# An antibody Fv against a halobacterial ArsR family regulator

The site on this halobacterial ArsR family transcriptional regulator, a helix-turn-helix protein, poses a mixed chemical problem. Its helices expose tyrosines among small polar and acidic residues, while its strands and a loop place arginines near glutamates. A binder must accommodate aromatic surface and both signs of charge at once.

Target sequence: MMSLIGDTKLNILLRLREEPTHGYELAQELNISSGYVYQHLDELQEEGMIAVEESESEGRQRTFYRLTENGEMLLEALGE

Starting Fv: VH: QITLKESGPTLVKPTQTLTLTCTFSGFSFDTPDVGVSWIRQPPGKALEWLALIRYNGSDDNNPSLKSRLTVTKDTSKNQVVLTMTNMDPVDTATYYCARLEGGNEFDYWGQGTLVTVSS VL: DIQMTQSPSSLSTSVGDRVTITCRASQGILKDLAWYQQKPGKAPKLLIYEASYLESGVASRFSGSGSGTDFTFTISSLQPEDVATYFCQQALDPPSTFGQGTKLEIK

In silico complex, binder last:
Amino acid sequence: MMSLIGDTKLNILLRLREEPTHGYELAQELNISSGYVYQHLDELQEEGMIAVEESESEGRQRTFYRLTENGEMLLEALGE
Amino acid sequence: QITLKESGPTLVKPTQTLTLTCTFSGFSFDTPDVGVSWIRQPPGKALEWLALIRYNGSDDNNPSLKSRLTVTKDTSKNQVVLTMTNMDPVDTATYYCARLEGGNEFDYWGQGTLVTVSS
Amino acid sequence: DIQMTQSPSSLSTSVGDRVTITCRASQGILKDLAWYQQKPGKAPKLLIYEASYLESGVASRFSGSGSGTDFTFTISSLQPEDVATYFCQQALDPPSTFGQGTKLEIK
Repeated sequence: MMSLIGDTKLNILLRLREEPTHGYELAQELNISSGYVYQHLDELQEEGMIAVEESESEGRQRTFYRLTENGEMLLEALGE
Repeated sequence: QITLKESGPTLVKPTQTLTLTCTFSGFSFDTPDVGVSWIRQPPGKALEWLALIRYNGSDDNNPSLKSRLTVTKDTSKNQVVLTMTNMDPVDTATYYCARLEGGNEFDYWGQGTLVTVSS
Repeated sequence: DIQMTQSPSSLSTSVGDRVTITCRASQGILKDLAWYQQKPGKAPKLLIYEASYLESGVASRFSGSGSGTDFTFTISSLQPEDVATYFCQQALDPPSTFGQGTKLEIK
């Protein structure tokens, strides 16, 4: 079945299922621009599939994203 | 502690190729999301981003200069090399290398090296 | 390229004064904006990242705010050692671009 949410959003959710991370790492791992990643992150957050948390990386605060229970349920509904 | 230092010629003639080496310590390209960038500043002018090479080998060049720029890394030596062809007097500037980690802001900078392009 | 426009180009004010510098991006950059301090003959020093987070070791009198296209950098009480040129940088995606700088002096 073709993804109803698009491949980029699916790949973001799958990566965040592994562990929370920040948008820069998502952009690098998915090999897409940061602006494009942040567009999808905003949409996923508005949909309740991910949530924002602050975290530190090497002594610097960064915006981390994590998969919500709804996001996990969406992945399961998509057959992931 | 994290340090970067630029090395290379300080005087270059027009049309020649400039090669600059950034040698750094306190981090390595074994670290995910690390990158090293080249930025220049003509005397009294704004900073101009030139190139970036990341831990995984991906690179970006300033599109206005991309045909002239090559950036490479040597992970074992903790070095990044910038090559810039067909130098012109307008390329006279202080050249910096700088680190980024987990973002595109530059948290550590070398002291810079002034490169003068003159006949 | 995303162009960054700073205002003012220069500013002369007194020790203890509040300093405000603005930076405008030609298109939205979310909160991916950094502020740098550069003293004559020295490399830039990162002060603020993601528009409002202070870099470790940076004095608390420095602050930043904004998102999208309009950003503000503030020094709450100017100190003599703050005489420098200040630059903004869009940090969203390469190519990175910098504002033209604001030269800050004490009168």

All structures and outcomes here are computed predictions, without experimental confirmation. Binder residues are labelled heavy or light, and unlabelled residues belong to the target. Numbering runs sequentially along each chain and follows no antibody scheme. Each round mutates the incumbent, the best design so far.

## 1. Light position 32

The mutation is D to M at light position 32, in CDR-L1, and the predicted outcome is a large improvement in binding. The aspartate only grazes Y38, whereas methionine packs against both Y24 and Y38. A flexible, nonpolar side chain probably suits these rings better than a carboxylate, which is costly to strip of water. Among other adjustments, light E50 gains hydrogen bonds to T63. The variant becomes the incumbent.

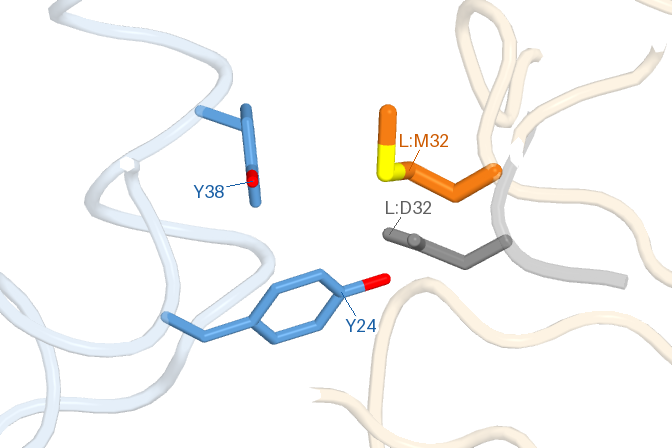
D to M at light position 32, with the old side chain gray, the new one orange, and target Y24 and Y38 blue. Here and below, any dashes link polar atoms that lie close in one sampled model; the text goes by what most predictions agree on, which may be fewer bonds.

## 2. Heavy position 33

With D to F at heavy position 33, in CDR-H1, predicted binding stays about level. The aspartate hydrogen bonds to Q28 but lies near the like charge of E25. Phenylalanine rests against Y24, E25, Q28 and E29, while light M32 and light A91 lose their contacts with Y24. These gains and losses may cancel, and the incumbent stands.

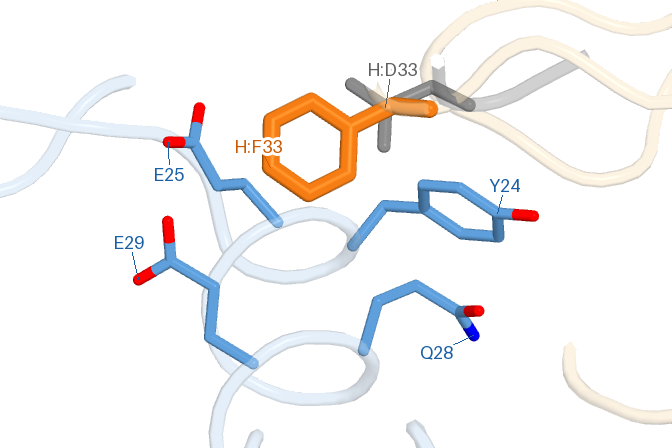
D to F at heavy position 33, with target Y24, E25, Q28 and E29.

## 3. Light position 91

The variant with A to Y at light position 91, in CDR-L3, is expected to bind far less tightly than the incumbent. The alanine hydrogen bonds to Y24 through its backbone. The tyrosine variant cannot be placed reliably on the target, so its contacts are unknown and crowding by the larger ring is only a conjecture. Alanine stays.

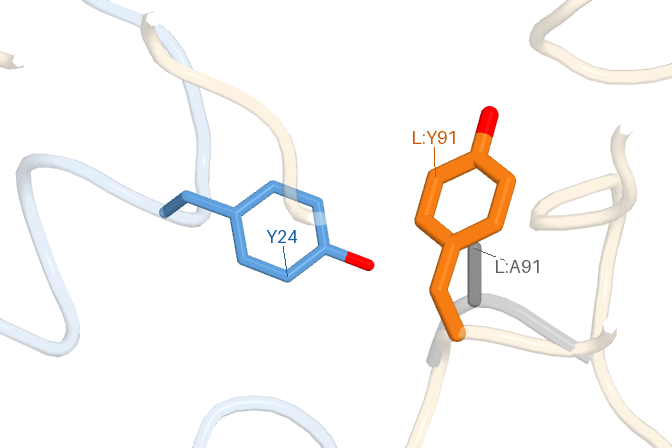
A to Y at light position 91, with target Y24.

## 4. Heavy position 101

E to Q at heavy position 101, in CDR-H3, is computed to be beneficial. Both residues pack against E58 and use their backbone to hydrogen bond to R62. The amide keeps the shape of glutamate without putting a negative charge beside E58, which plausibly explains the gain. The mutation is carried forward, with heavy D33 gaining contact with Y24 as light M32 and light A91 lose it.

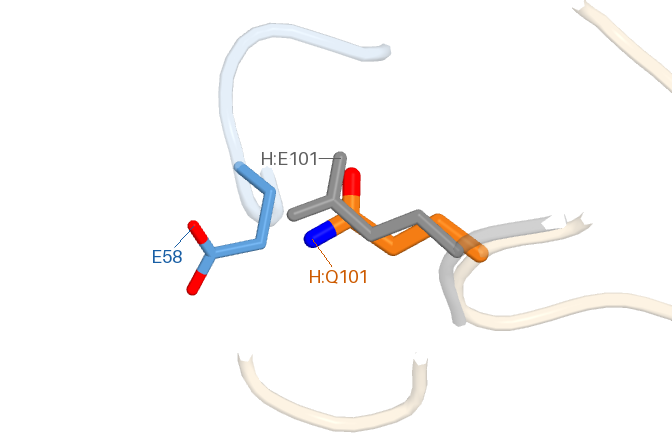
E to Q at heavy position 101, with target E58.

## 5. Light position 50

When E to R at light position 50, in CDR-L2, enters the incumbent, predicted binding declines sharply. The glutamate forms a salt bridge with R62 and hydrogen bonds to the backbone and side chain of T63. Arginine instead pairs with D42 and approaches the positive R60, and the binding pose shifts. The new ion pair seems a poor exchange for the old network, so glutamate is retained.

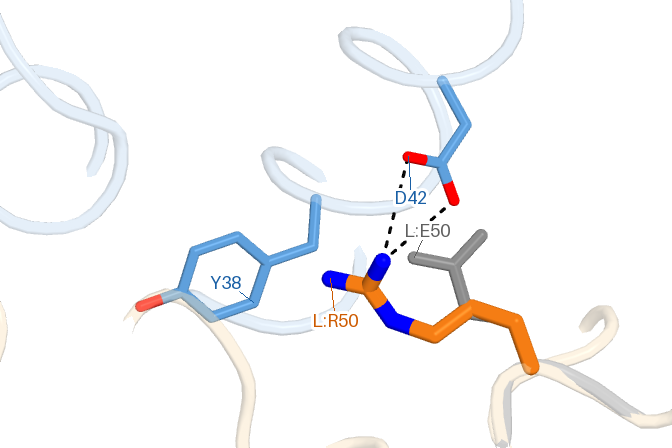
E to R at light position 50, with the old binder laid onto the new pose and target Y38 and D42 drawn.

## 6. Heavy position 103

With G to R at heavy position 103, in CDR-H3, modelled binding weakens greatly. Glycine lies just within reach of Y24 and R62, and the arginine variant yields no dependable arrangement of the complex. A long, positive side chain may fit badly near R62, though no contacts are available to confirm this. The incumbent is unchanged.

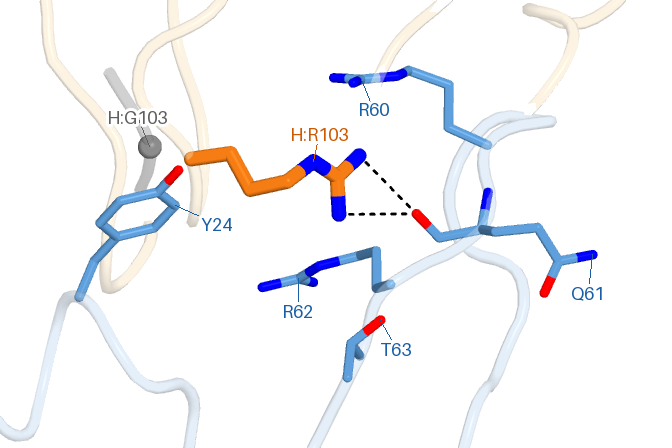
G to R at heavy position 103, with target Y24, R60, Q61, R62 and T63.

## 7. Light position 53

The mutation is Y to H at light position 53, in CDR-L2, and the predicted outcome is a decline. Tyrosine lies against E54, Q61 and R62 and hydrogen bonds to T63. Histidine merely brushes Q61, and light E50 also loses its bond to the T63 backbone. The smaller, more polar ring apparently covers too little of the strand surface. Tyrosine is kept.

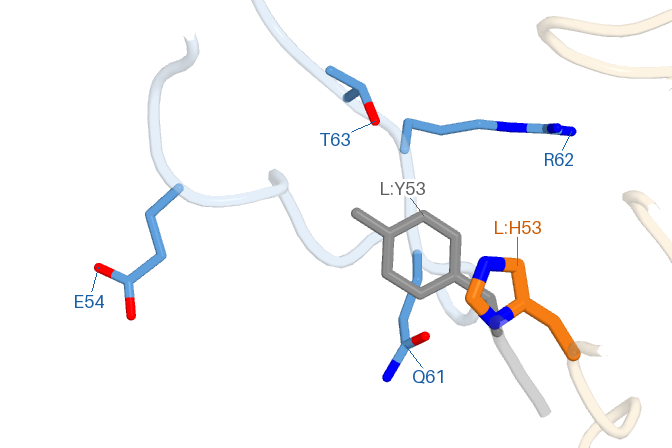
Y to H at light position 53, with target E54, Q61, R62 and T63.

## 8. Heavy position 101

The variant with Q to V at heavy position 101 is expected to bind less tightly than the incumbent. Valine preserves both the packing against E58 and the backbone hydrogen bond to R62, so the direct contacts do not explain the loss. Neutrality alone seems insufficient: a longer, polar side chain may better suit E58 or the conformation of CDR-H3. Glutamine remains.

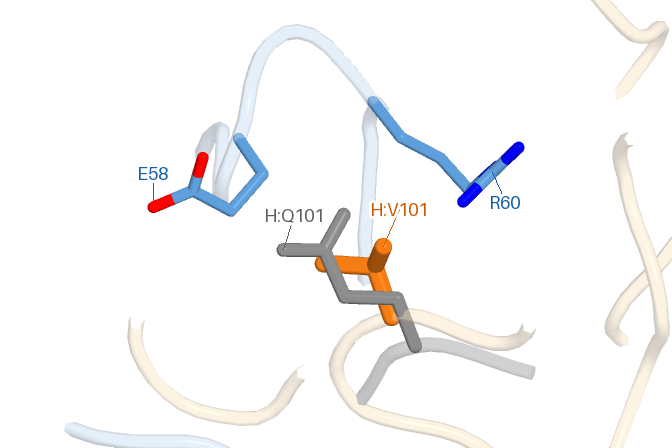
Q to V at heavy position 101, with target E58 and R60.

## 9. Light position 49

Y to F at light position 49, in the framework, is computed to be strongly detrimental. Phenylalanine still packs against R60 and Q61 but lacks the hydroxyl that bonds to the Q61 backbone. That bond probably helps to position the Fv, since heavy N104 also loses its hydrogen bond to S34 and light D93 its packing against G35. The mutation is dropped.

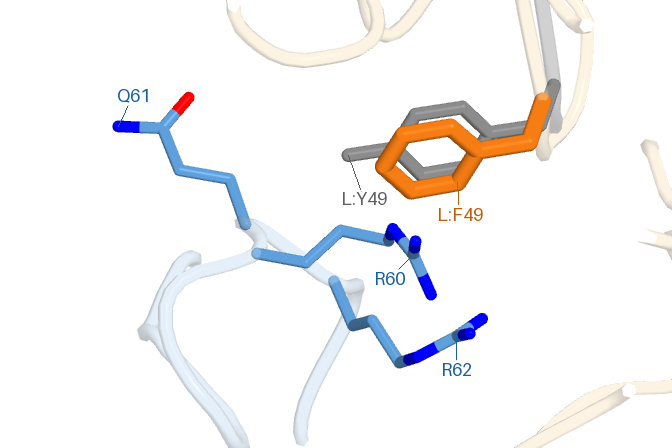
Y to F at light position 49, with target R60, Q61 and R62.

## 10. Heavy position 103

When G to F at heavy position 103 is introduced, predicted binding falls steeply. Where glycine makes only glancing contact, the ring packs against H22, Y24 and R62. However, heavy Q101 and heavy G102 both lose their backbone hydrogen bonds to R62. Together with the arginine result, this suggests that the loop depends on the small size or backbone freedom of glycine, which is retained.

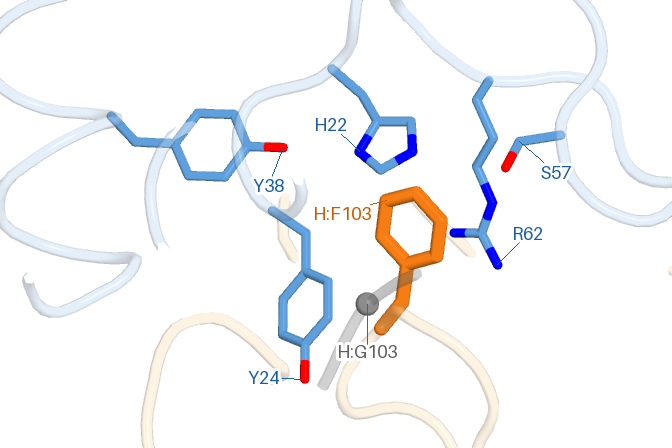
G to F at heavy position 103, with target H22, Y24, Y38, S57 and R62.

## 11. Light position 93

With D to L at light position 93, in CDR-L3, modelled binding is much weaker. Aspartate sits against S34 and G35 and hydrogen bonds to their backbone, probably capping the exposed amide groups at the start of a helix. Leucine has a similar branched shape but no side-chain acceptor, and it scarcely reaches either residue. The incumbent stands.

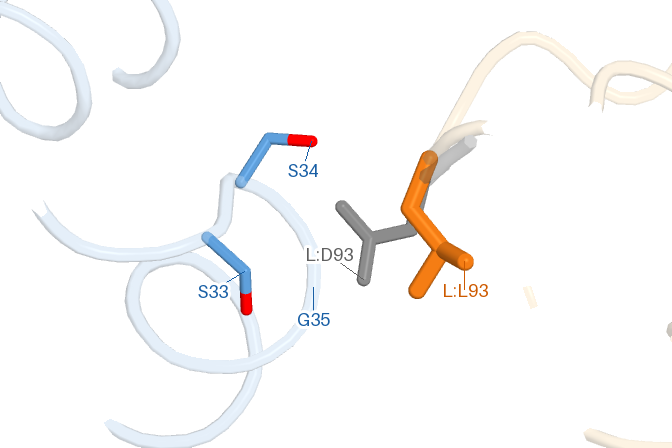
D to L at light position 93, with target S33, S34 and G35.

## 12. Light position 30

The mutation is L to F at light position 30, in CDR-L1, and the predicted outcome is an improvement. Leucine contacts Y38 and D42, and phenylalanine extends that patch to G35 and Q39. Its flat ring probably suits a helix face left open by glycine. Contacts also change elsewhere: heavy Y55 gains a hydrogen bond to Q28 and light M32 regains Y24, while heavy G102 loses its bond to R62. This variant becomes the incumbent.

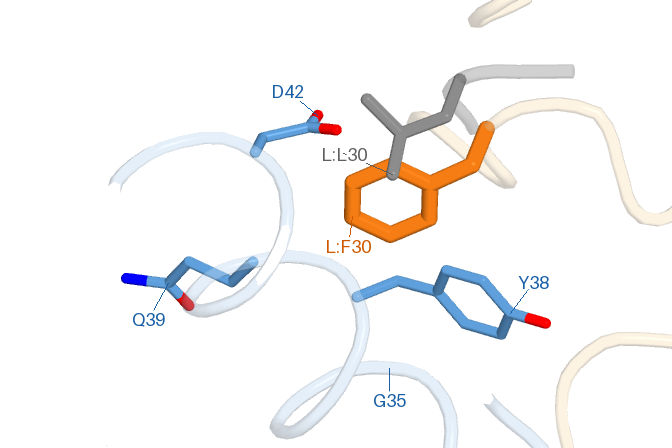
L to F at light position 30, with target G35, Y38, Q39 and D42.

## 13. Heavy position 33

With D to F at heavy position 33, now alongside heavy Q101 and light F30, predicted binding is essentially level. The ring again removes the negative charge near E25 and covers Y24, E25, Q28 and E29. Heavy Y55 loses its hold on Q28 as heavy R54 gains a hydrogen bond there, which looks like an even trade. Aspartate stays.

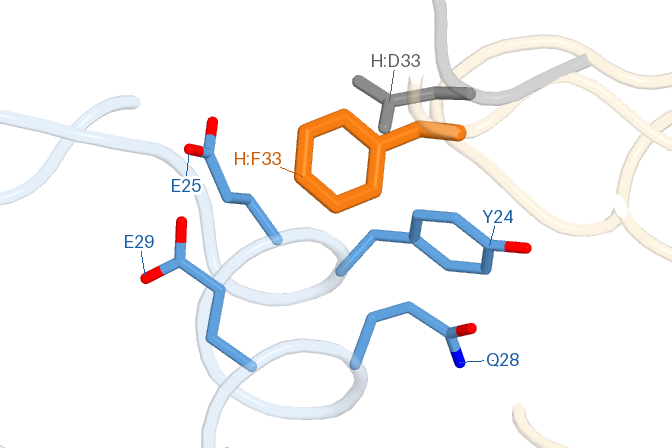
D to F at heavy position 33, with target Y24, E25, Q28 and E29.

## 14. Light position 53

The variant with Y to F at light position 53 is expected to bind about as tightly as the incumbent. Phenylalanine gives up the hydrogen bonds to T63 but preserves the packing against E54, Q61 and R62. Read beside the histidine result, this implies that ring coverage matters more here than the hydroxyl. The incumbent keeps its tyrosine.

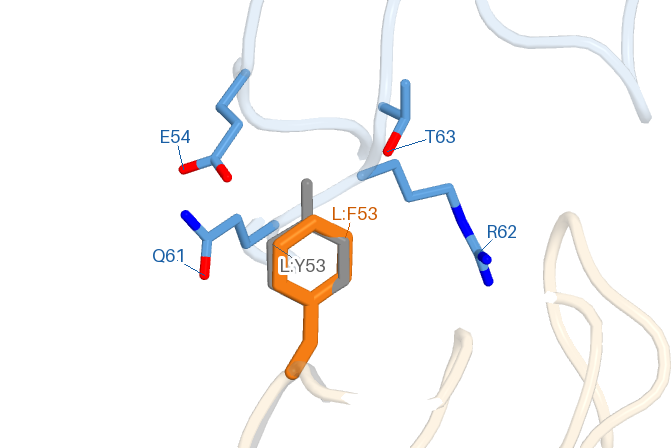
Y to F at light position 53, with target E54, Q61, R62 and T63.

## 15. Light position 49

Y to D at light position 49 is computed to be highly detrimental. Aspartate forms a salt bridge with R60 but forfeits the ring packing and the bond to the Q61 backbone. The extra charge may add little, as heavy D107 and light E55 already pair with R60. Both replacements at this position lose the Q61 bond, which supports its importance. Tyrosine is retained.

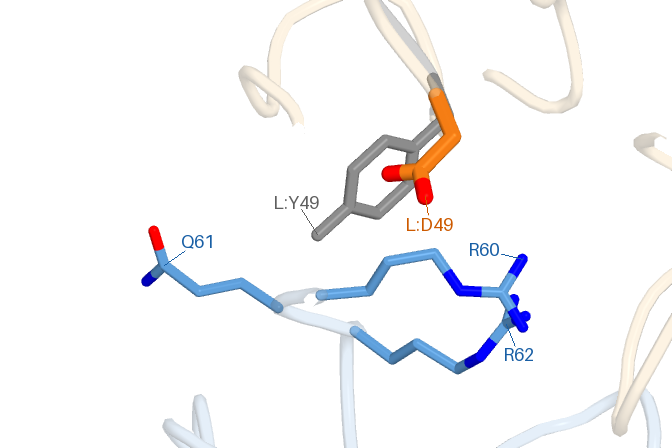
Y to D at light position 49, with target R60, Q61 and R62.

## What the target wants from a binder

The best design comes from round 12 and combines light M32, heavy Q101 and light F30. It is predicted to bind far better than the starting Fv, and its interface is modelled with confidence.

Final Fv: VH: QITLKESGPTLVKPTQTLTLTCTFSGFSFDTPDVGVSWIRQPPGKALEWLALIRYNGSDDNNPSLKSRLTVTKDTSKNQVVLTMTNMDPVDTATYYCARLQGGNEFDYWGQGTLVTVSS VL: DIQMTQSPSSLSTSVGDRVTITCRASQGIFKMLAWYQQKPGKAPKLLIYEASYLESGVASRFSGSGSGTDFTFTISSLQPEDVATYFCQQALDPPSTFGQGTKLEIK

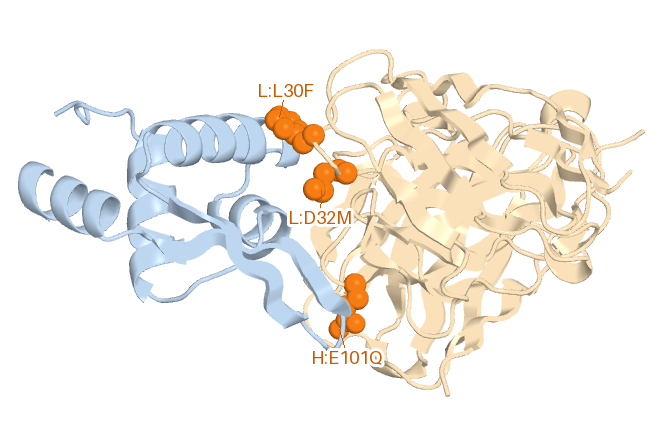
The final complex, with the target pale blue, the binder pale orange, and side chains that differ from the start as orange spheres.

On the helices, the predictions favor nonpolar coverage, with methionine at light 32 against Y24 and Y38 and phenylalanine at light 30 spanning G35 to D42. They also favor an acceptor, aspartate, at light 93 for the S34 and G35 backbone.

On the strands, they favor tyrosine with its hydroxyl at light 49, glutamate at light 50 for R62 and T63, and either tyrosine or phenylalanine at light 53. CDR-H3 fares best with neutral, polar glutamine at heavy 101 and glycine at heavy 103. Heavy E105, heavy D107 and light E55 also pair with the target arginines, although their contributions are untested. Heavy 33 accepts aspartate or phenylalanine about equally.

The predictions disfavor bulky residues at light 91 and heavy 103, charge reversal at light 50, and carboxylates at light 32, light 49 and heavy 101. Added packing or a new salt bridge appears not to repay the loss of the hydrogen bonds that hold light Y49 to Q61 and the CDR-H3 backbone to R62.